# Side-chain replacements in a minibinder against clostridial ATP synthase subunit F

The starting design was a 78-residue minibinder that laid three helices against its target, ATP synthase subunit F from Clostridia.

Target sequence: MKFFLISDNTDAMIGMRLAGIEAKRVTSRDEAEKAFKEVLSAEDIGILLITAGVAELCPETVKKLKQGNRPLLVTIPDGDGNGRNRDSITEYIRDAIGIKI

Starting design: SGYLERRVLIAQNILERIFDEAKGVSEYKRELMRFTLKTLRRFRKRVKAIGNDEDPVLQSFVDLMITLLVETFQELLN

Structure prediction before any mutation:
């Protein structure tokens, strides 16, 4: 069981490696589709993280993955601050530790 | 005692409580929650070992990592 990140964002890549999470930087649709195929062929990836830019590159692949049960697909908010519901656990923890967006 | 490690510990304690109280979550999703908590604990240990709490680059990575792991937890509860 492990995380894997597919991202077009260098800063997200650095943060993930600090936590010991495997990651692949992609800059094109072809690179992203290849990365998705590699992740889907792996049996040990339970959680697939992608940044918004990757979701825009591969909208059909992302739609299919969201319909499935494995891996769990999590789309990471971009740096523009478009967040989830304000009553979310994320907002509660950000308030508790002083992170503001 | 590091400020950045303390931030990670606060997030860890909150997510652990939510995990213990979660209901209606499939066993597969509970396994993913346990893995997410394990990842956060490993990250806290690395932040403690670095010990350079006043480095703004490290501060940014800590905050990003907390956000990502918490978003993962939120998705599992949906």
């Amino acid at each position: 069981m492990k995380f894997f990140l597919i991202s077009d964002n260098t800063d997200a890549m650095i943060g993930m490696r600090l936590a010991g999470i495997e990651a692949k930087r992609v800059t094109s649709r072809d690179e992203a589709e290849k990365a998705f195929k590699e992740v889907l062929s792996a049996e040990d990836i339970g959680i697939l993280l992608i940044t918004a830019g990757v979701a825009e590159l591969c909208p059909e692949t992302v739609k299919k993955l969201k319909q499935g049960n494995r891996p769990l697909l999590v789309t990471i908010p971009d740096g523009d601050g478009n967040g989830r519901n304000r009553d979310s656990i994320t907002e509660y923890i950000r308030d508790a530790i002083g992170i503001k967006i | 005692s590091g400020y950045l490690e303390r931030r990670v510990l606060i997030a860890q304690n909150i997510l652990e409580r939510i995990f213990d109280e979660a209901k209606g979550v499939s066993e597969y999703k509970r396994e993913l929650m346990r893995f997410t908590l394990k990842t956060l604990r490993r990250f806290r240990k690395r932040v403690k070992a670095i010990g350079n709490d006043e480095d703004p680059v490290l501060q940014s990575f800590v905050d990003l990592m907390i956000t990502l792991l918490v978003e993962t937890f939120q998705e599992l509860l949906n």

Binder helix 1 met the target's C-terminal helix around Ile93. Helix 2 covered target Met1, Phe3 and Ile47, while helix 3 reached from target Gly15 and Met16 to the strand carrying Leu72, Val74 and Ile76. All structures and outcomes described here were predicted by a model, not measured.

## p.Tyr28Glu

Predicted affinity was essentially unchanged by p.Tyr28Glu, and the starting design remained the running best. In helix 2, tyrosine had rested against target Arg70, whereas glutamate found no lasting partner. Binder Glu31 also left target Met1, suggesting that neither contact was essential.

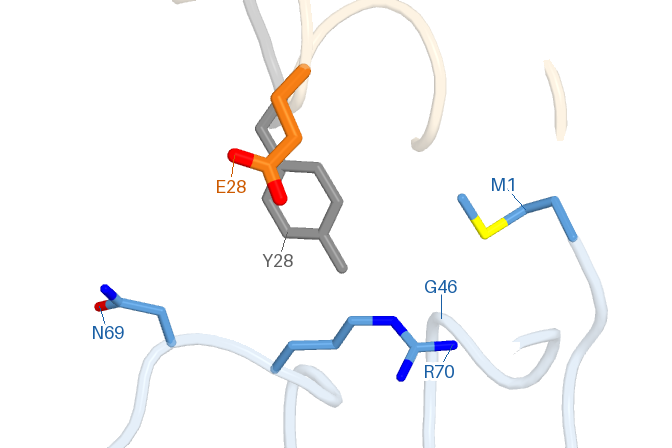
The p.Tyr28Glu site, with the old side chain in gray, the new one in orange, and target Met1, Gly46, Asn69 and Arg70 in blue. These views use one predicted model apiece and draw its polar contacts as dashes; only those that persist from model to model count as bonds in the text.

## p.Leu15Val

The helix 1 replacement p.Leu15Val left computed binding level and was not kept. The shorter valine only grazed target Ile93, against which leucine had sat. New contacts elsewhere, including binder Ile66 with target Ile99, may have compensated.

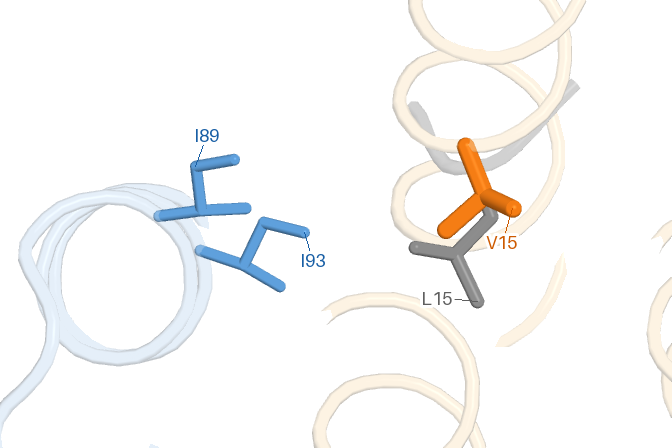
The p.Leu15Val site beside target Ile89 and Ile93.

## p.Leu68Val

With p.Leu68Val, predicted affinity increased greatly, and this variant became the running best. Valine in helix 3 retained leucine's contacts with target Met16 and Ile76 and added Leu49. Binder Phe35, Leu64 and Met65 also gained target Ile47, Met16 and Ile21, respectively. The compact side chain probably let the helices settle closer to this hydrophobic surface.

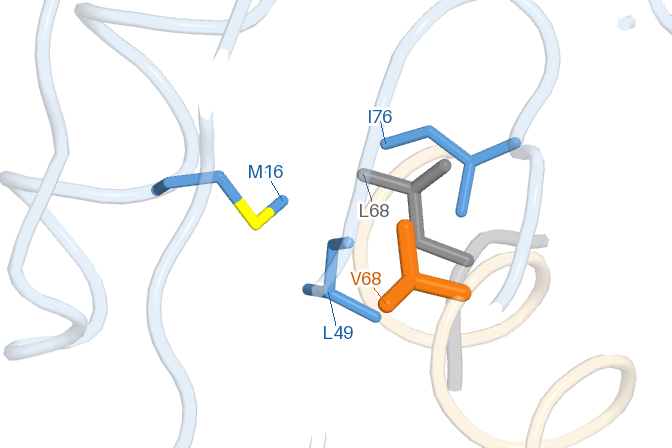
The p.Leu68Val site among target Met16, Leu49 and Ile76.

## p.Ile18Phe and p.Leu32Phe

Together, p.Ile18Phe and p.Leu32Phe were strongly disfavored by the calculation and were dropped. Position 18 in helix 1 had no persistent target contact before or after. In helix 2, Phe32 kept target Met1, Gly46 and Ile47 and added Leu72, while binder Tyr28 traded target Arg70 for a backbone hydrogen bond to Asn69. This variant alone could not apportion the loss.

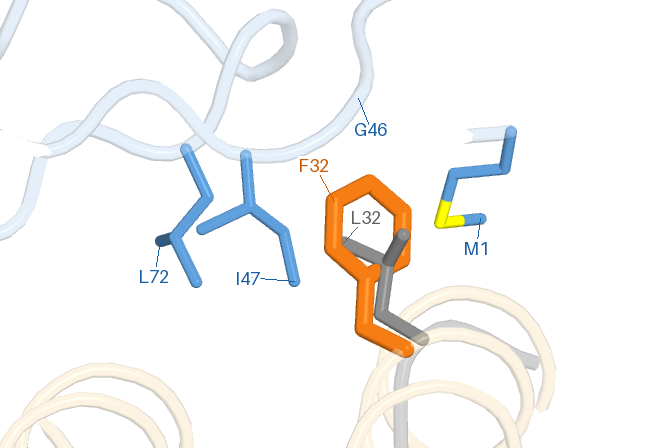
The p.Leu32Phe site with target Met1, Gly46, Ile47 and Leu72.

## p.Arg46Lys

The p.Arg46Lys variant matched the running best in silico and was not adopted. The hydrogen bond from this helix 2 position moved from the backbone of target Ala19 to that of Leu18. Either positively charged donor apparently served.

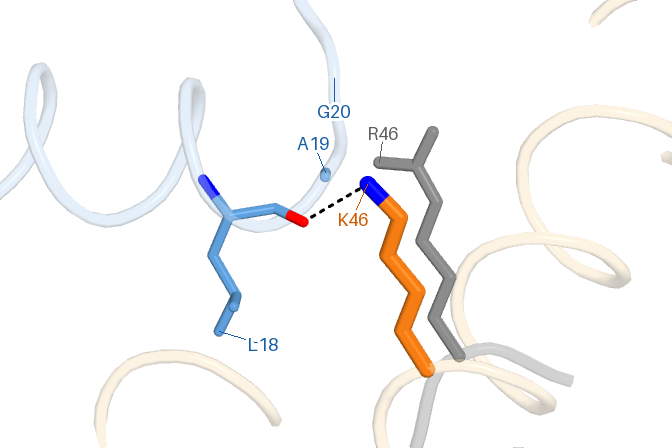
The p.Arg46Lys site near target Leu18, Ala19 and Gly20.

## p.Leu32Ser

Computed binding went down sharply with p.Leu32Ser, so leucine stayed. Serine held on to target Met1 but lost Gly46 and Ile47. A small polar side chain probably left this nonpolar patch poorly covered.

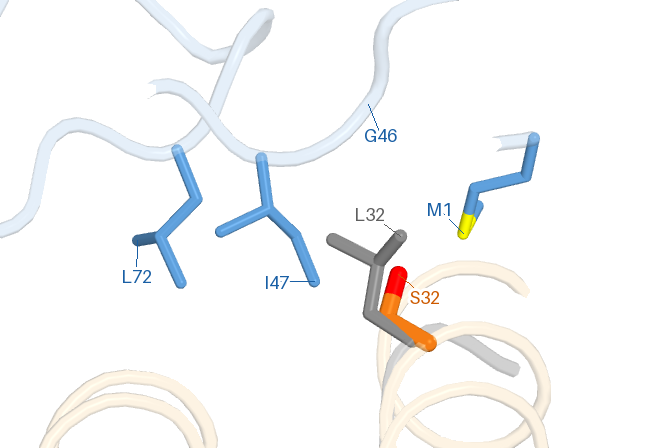
The p.Leu32Ser site with target Met1, Gly46, Ile47 and Leu72.

## p.Thr36Trp

By the model, p.Thr36Trp made the design far less likely to bind, and it was discarded. Threonine in helix 2 had lain against target Phe3. The variant could not be placed reliably on the target, so crowding by the bulky indole was plausible but unconfirmed.

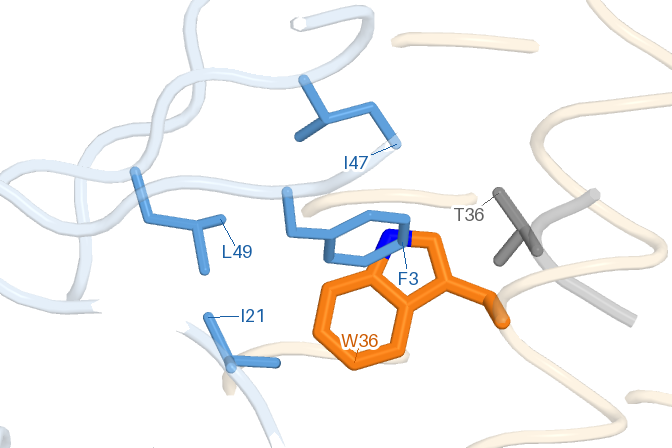
The p.Thr36Trp site with target Phe3, Ile21, Ile47 and Leu49.

## p.Leu32Phe

On its own, p.Leu32Phe greatly decreased predicted affinity and was rejected. The ring again added target Leu72, but binder Tyr28, Phe35 and Met65 lost target Arg70, Ile47 and Ile21, respectively. A rigid aromatic group seemingly disturbed the wider fit, which could also account for the paired variant's decline.

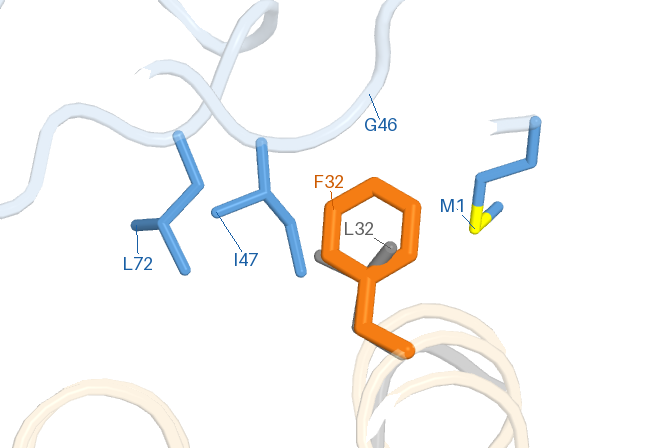
The p.Leu32Phe site facing target Met1, Gly46, Ile47 and Leu72.

## p.Phe61Ser

The calculation favored p.Phe61Ser, which joined Val68 in the running best. Phenylalanine in helix 3 had covered target Ile14, Gly15 and Leu18, whereas serine only brushed Gly15 and Leu18. Binder Glu71 meanwhile gained target Pro77. Removing bulk opposite the target helix may have improved the seating of helix 3 despite the local loss of contact.

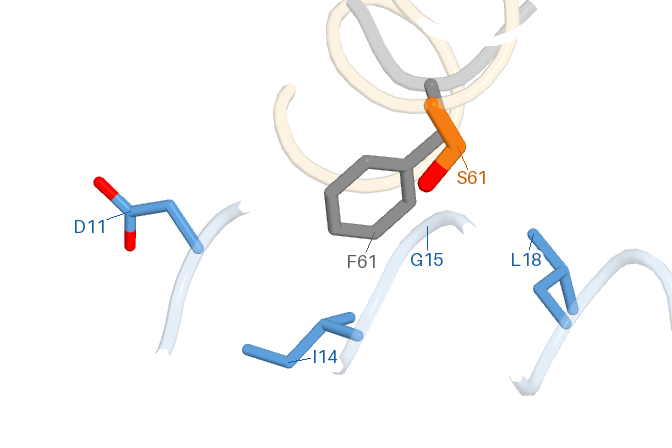
The p.Phe61Ser site opposite target Asp11, Ile14, Gly15 and Leu18.

## p.Leu69Met

Computed binding went up with p.Leu69Met, and the replacement was carried forward. In the running best, this helix 3 leucine had no stable target contact, but methionine reached target Phe3. Its longer, flexible chain probably suited the aromatic ring. Binder Thr39 and Val70 also gained target Ile21 and Ile97, respectively, and binder Glu71 formed a hydrogen bond to target Tyr92.

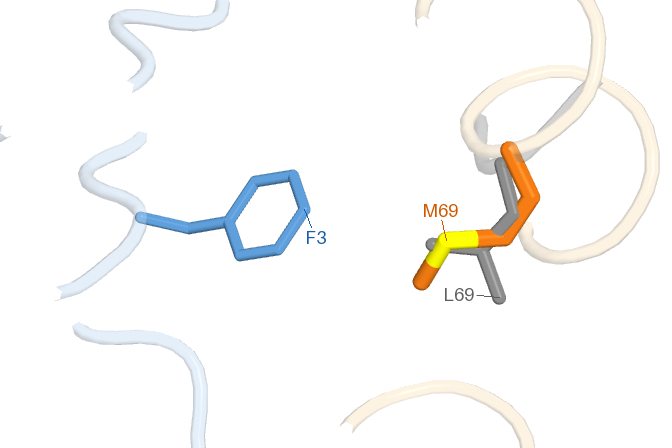
The p.Leu69Met site beside target Phe3.

## p.Ser60Asn

The calculation neither favored nor disfavored p.Ser60Asn, and serine was retained. This helix 3 position had lacked a regular partner, and asparagine only skimmed target Asp11 and Arg84, consistent with a peripheral site.

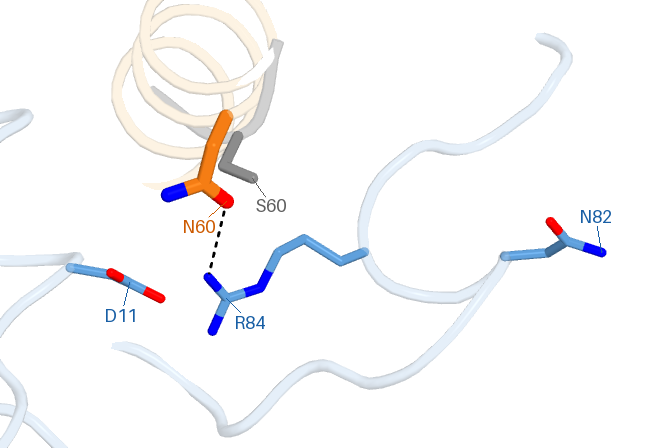
The p.Ser60Asn site near target Asp11, Asn82 and Arg84.

## p.Tyr28Met and p.Asp63Glu

The variant combining p.Tyr28Met and p.Asp63Glu underperformed in silico and was set aside. Met28 lost target Arg70, while Glu63 in helix 3 exchanged target Asn82 for glancing contact with Asn85 and Arg86. Binder Met65 and Met69 also parted from target Ile21 and Phe3, respectively. Those hydrophobic losses may have mattered, but neither replacement was tested alone.

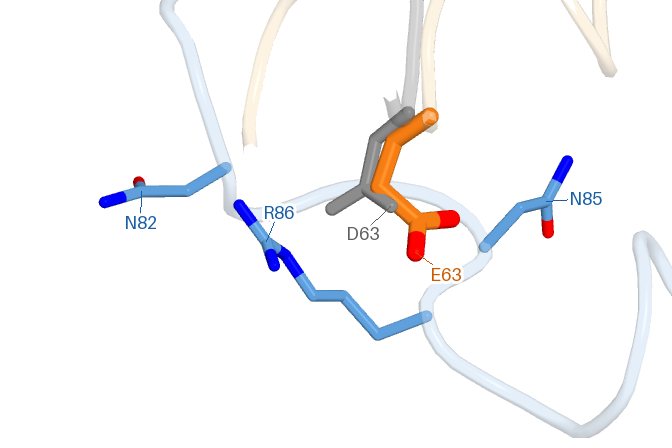
The p.Asp63Glu site with target Asn82, Asn85 and Arg86.

## p.Leu32Trp

Predicted affinity decreased with p.Leu32Trp, which was not kept. Tryptophan preserved leucine's partners and added target Lys2. Binder Thr72 gained target Phe3, but binder Met69 lost it and binder Tyr28 left target Arg70. Alongside phenylalanine and serine, this suggested that the site preferred leucine's aliphatic shape.

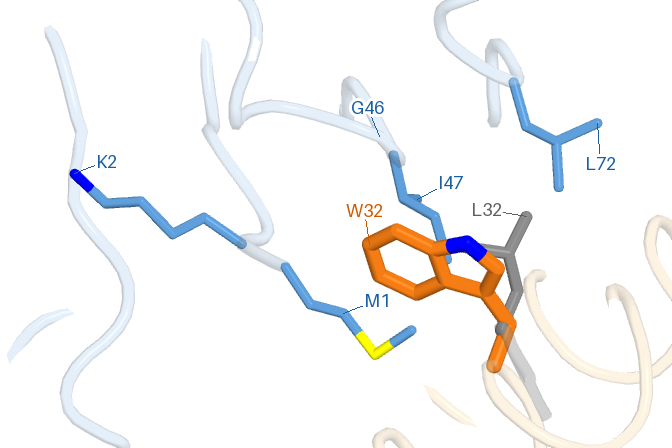
The p.Leu32Trp site with target Met1, Lys2, Gly46, Ile47 and Leu72.

## p.Glu71Phe

Computed binding held steady with p.Glu71Phe, leaving the running best unchanged. Phenylalanine in helix 3 stayed against target Pro77 but could not keep the hydrogen bond to Tyr92. A new hydrogen bond from binder Arg7 to the backbone of target Arg86 may have offset that loss.

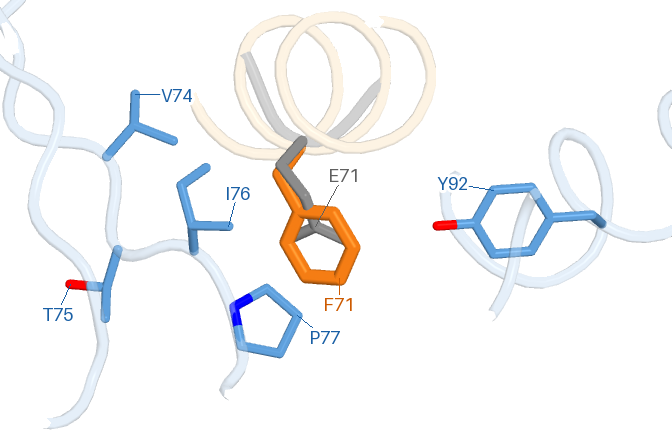
The p.Glu71Phe site near target Val74, Thr75, Ile76, Pro77 and Tyr92.

## p.Leu64Met

The p.Leu64Met variant was about as likely to bind as the running best, by the model, and was not retained. Methionine in helix 3 kept target Ala12 and Met16 and extended to Ile76. Binder Met65 lost target Ile21, possibly cancelling the gain.

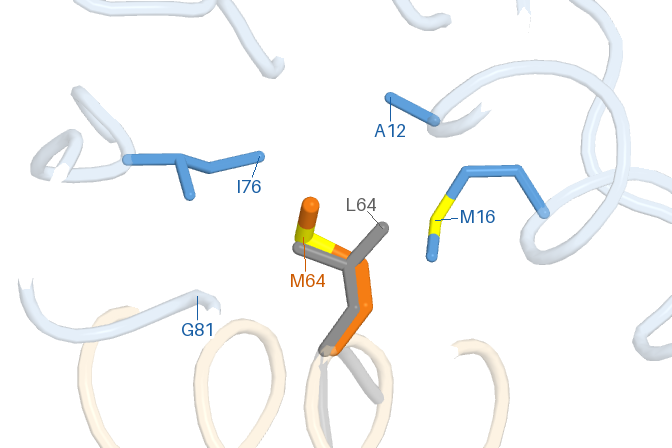
The p.Leu64Met site among target Ala12, Met16, Ile76 and Gly81.

## p.Met65Ile and p.Gln74Lys

The helix 3 pair p.Met65Ile and p.Gln74Lys outperformed the running best in silico, and both were carried forward. Ile65 kept target Ala19, gave up Met16 and Ile21, and gained Gly15. Lys74 stayed against target Ala96 without glutamine's hydrogen bond to its backbone. The contacts did not clearly explain the improvement, and neither replacement could be credited separately.

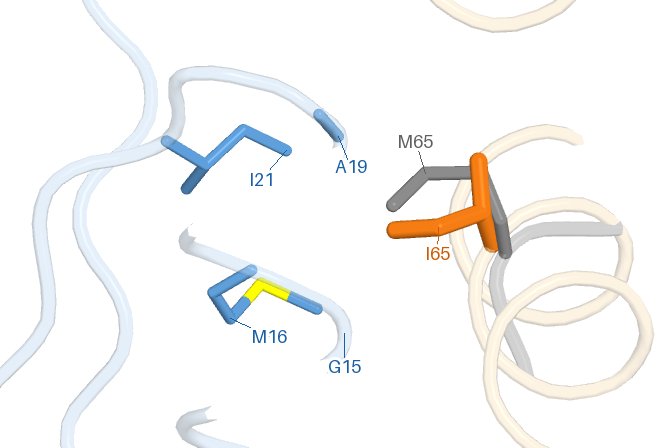
The p.Met65Ile site with target Gly15, Met16, Ala19 and Ile21.

## p.Arg42Thr and p.Thr72Leu

Computed binding went down when p.Arg42Thr accompanied p.Thr72Leu, and neither was kept. Position 42 in helix 2 had no lasting target contact in either form. In helix 3, Leu72 added target Phe3 to Ile47 and Val74, but binder Thr36, Ile65 and Glu71 lost their links to target Phe3, Gly15 and Tyr92, respectively. Leucine may have crowded its neighbors, although its effect was not isolated.

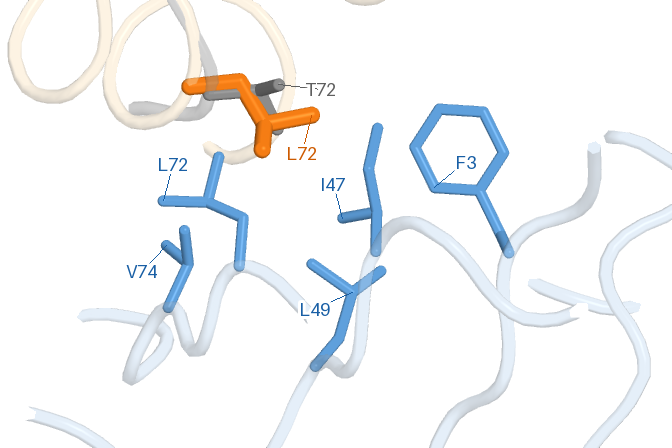
The binder's p.Thr72Leu site with target Phe3, Ile47, Leu49, Leu72 and Val74.

## p.Arg7Val

No appreciable change in predicted affinity followed p.Arg7Val, so arginine remained. Both side chains leaned on target Ile89 from helix 1, suggesting that the positive charge was dispensable there.

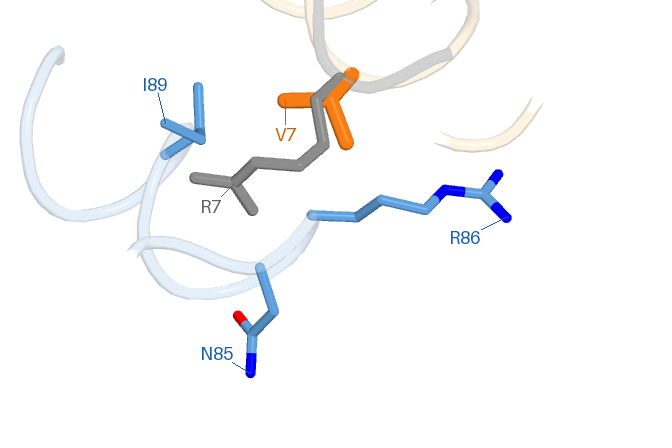
The p.Arg7Val site near target Asn85, Arg86 and Ile89.

## p.Leu64Lys

In silico, p.Leu64Lys performed on a par with the running best and was not adopted. Lysine exchanged hydrophobic contact with target Ala12 and Met16 for a salt bridge to Asp11. Binder Ile65 picked up target Met16, while binder Thr39 lost target Ile21. These changes appeared to balance.

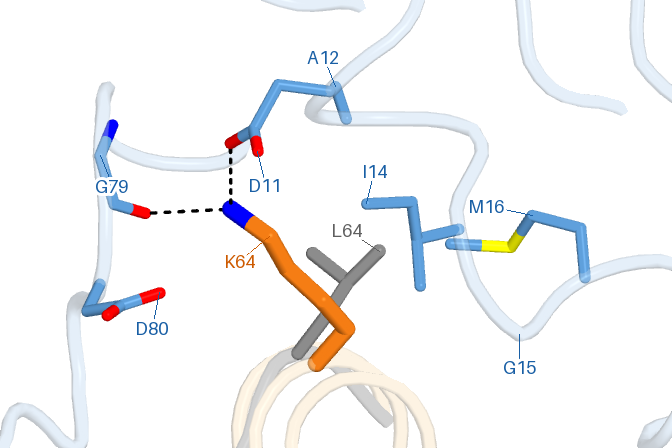
The p.Leu64Lys site with target residues including Asp11, Ala12 and Met16.

## The final design and what the target wants

The overall best design carried p.Phe61Ser, p.Met65Ile, p.Leu68Val, p.Leu69Met and p.Gln74Lys. It far outperformed the start in silico, and its interface was predicted with confidence.

Final design: SGYLERRVLIAQNILERIFDEAKGVSEYKRELMRFTLKTLRRFRKRVKAIGNDEDPVLQSSVDLIITVMVETFKELLN

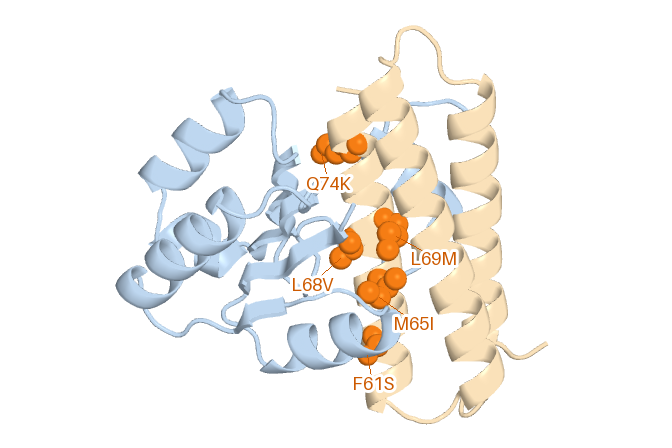
The final complex, with the target in pale blue, the binder in pale orange and side chains differing from the start as orange spheres.

The predictions favored a closely fitted, largely hydrophobic binder face. On helix 2, this meant an aliphatic Leu32 against target Met1, Gly46 and Ile47, with Phe35 and the small Thr36 and Thr39 around target Phe3. On helix 3, it meant a compact Val68 against target Leu49 and Ile76, a flexible Met69 reaching target Phe3, and a small Ser61 opposite target Gly15. Binder Ile65 and Lys74 were favored as a pair. Helix 1 and binder Val70 covered the target's isoleucine-rich C-terminal segment.

The calculation disfavored aromatic residues or serine at binder position 32 and tryptophan at 36, as well as the pairs Met28 with Glu63 and Thr42 with Leu72. Binder positions 7, 15, 28, 46, 60, 64 and 71 tolerated the single replacements tried, without benefit. Overall, the predictions favored side chains that let their neighbors stay seated over larger ones that merely reached more of the target.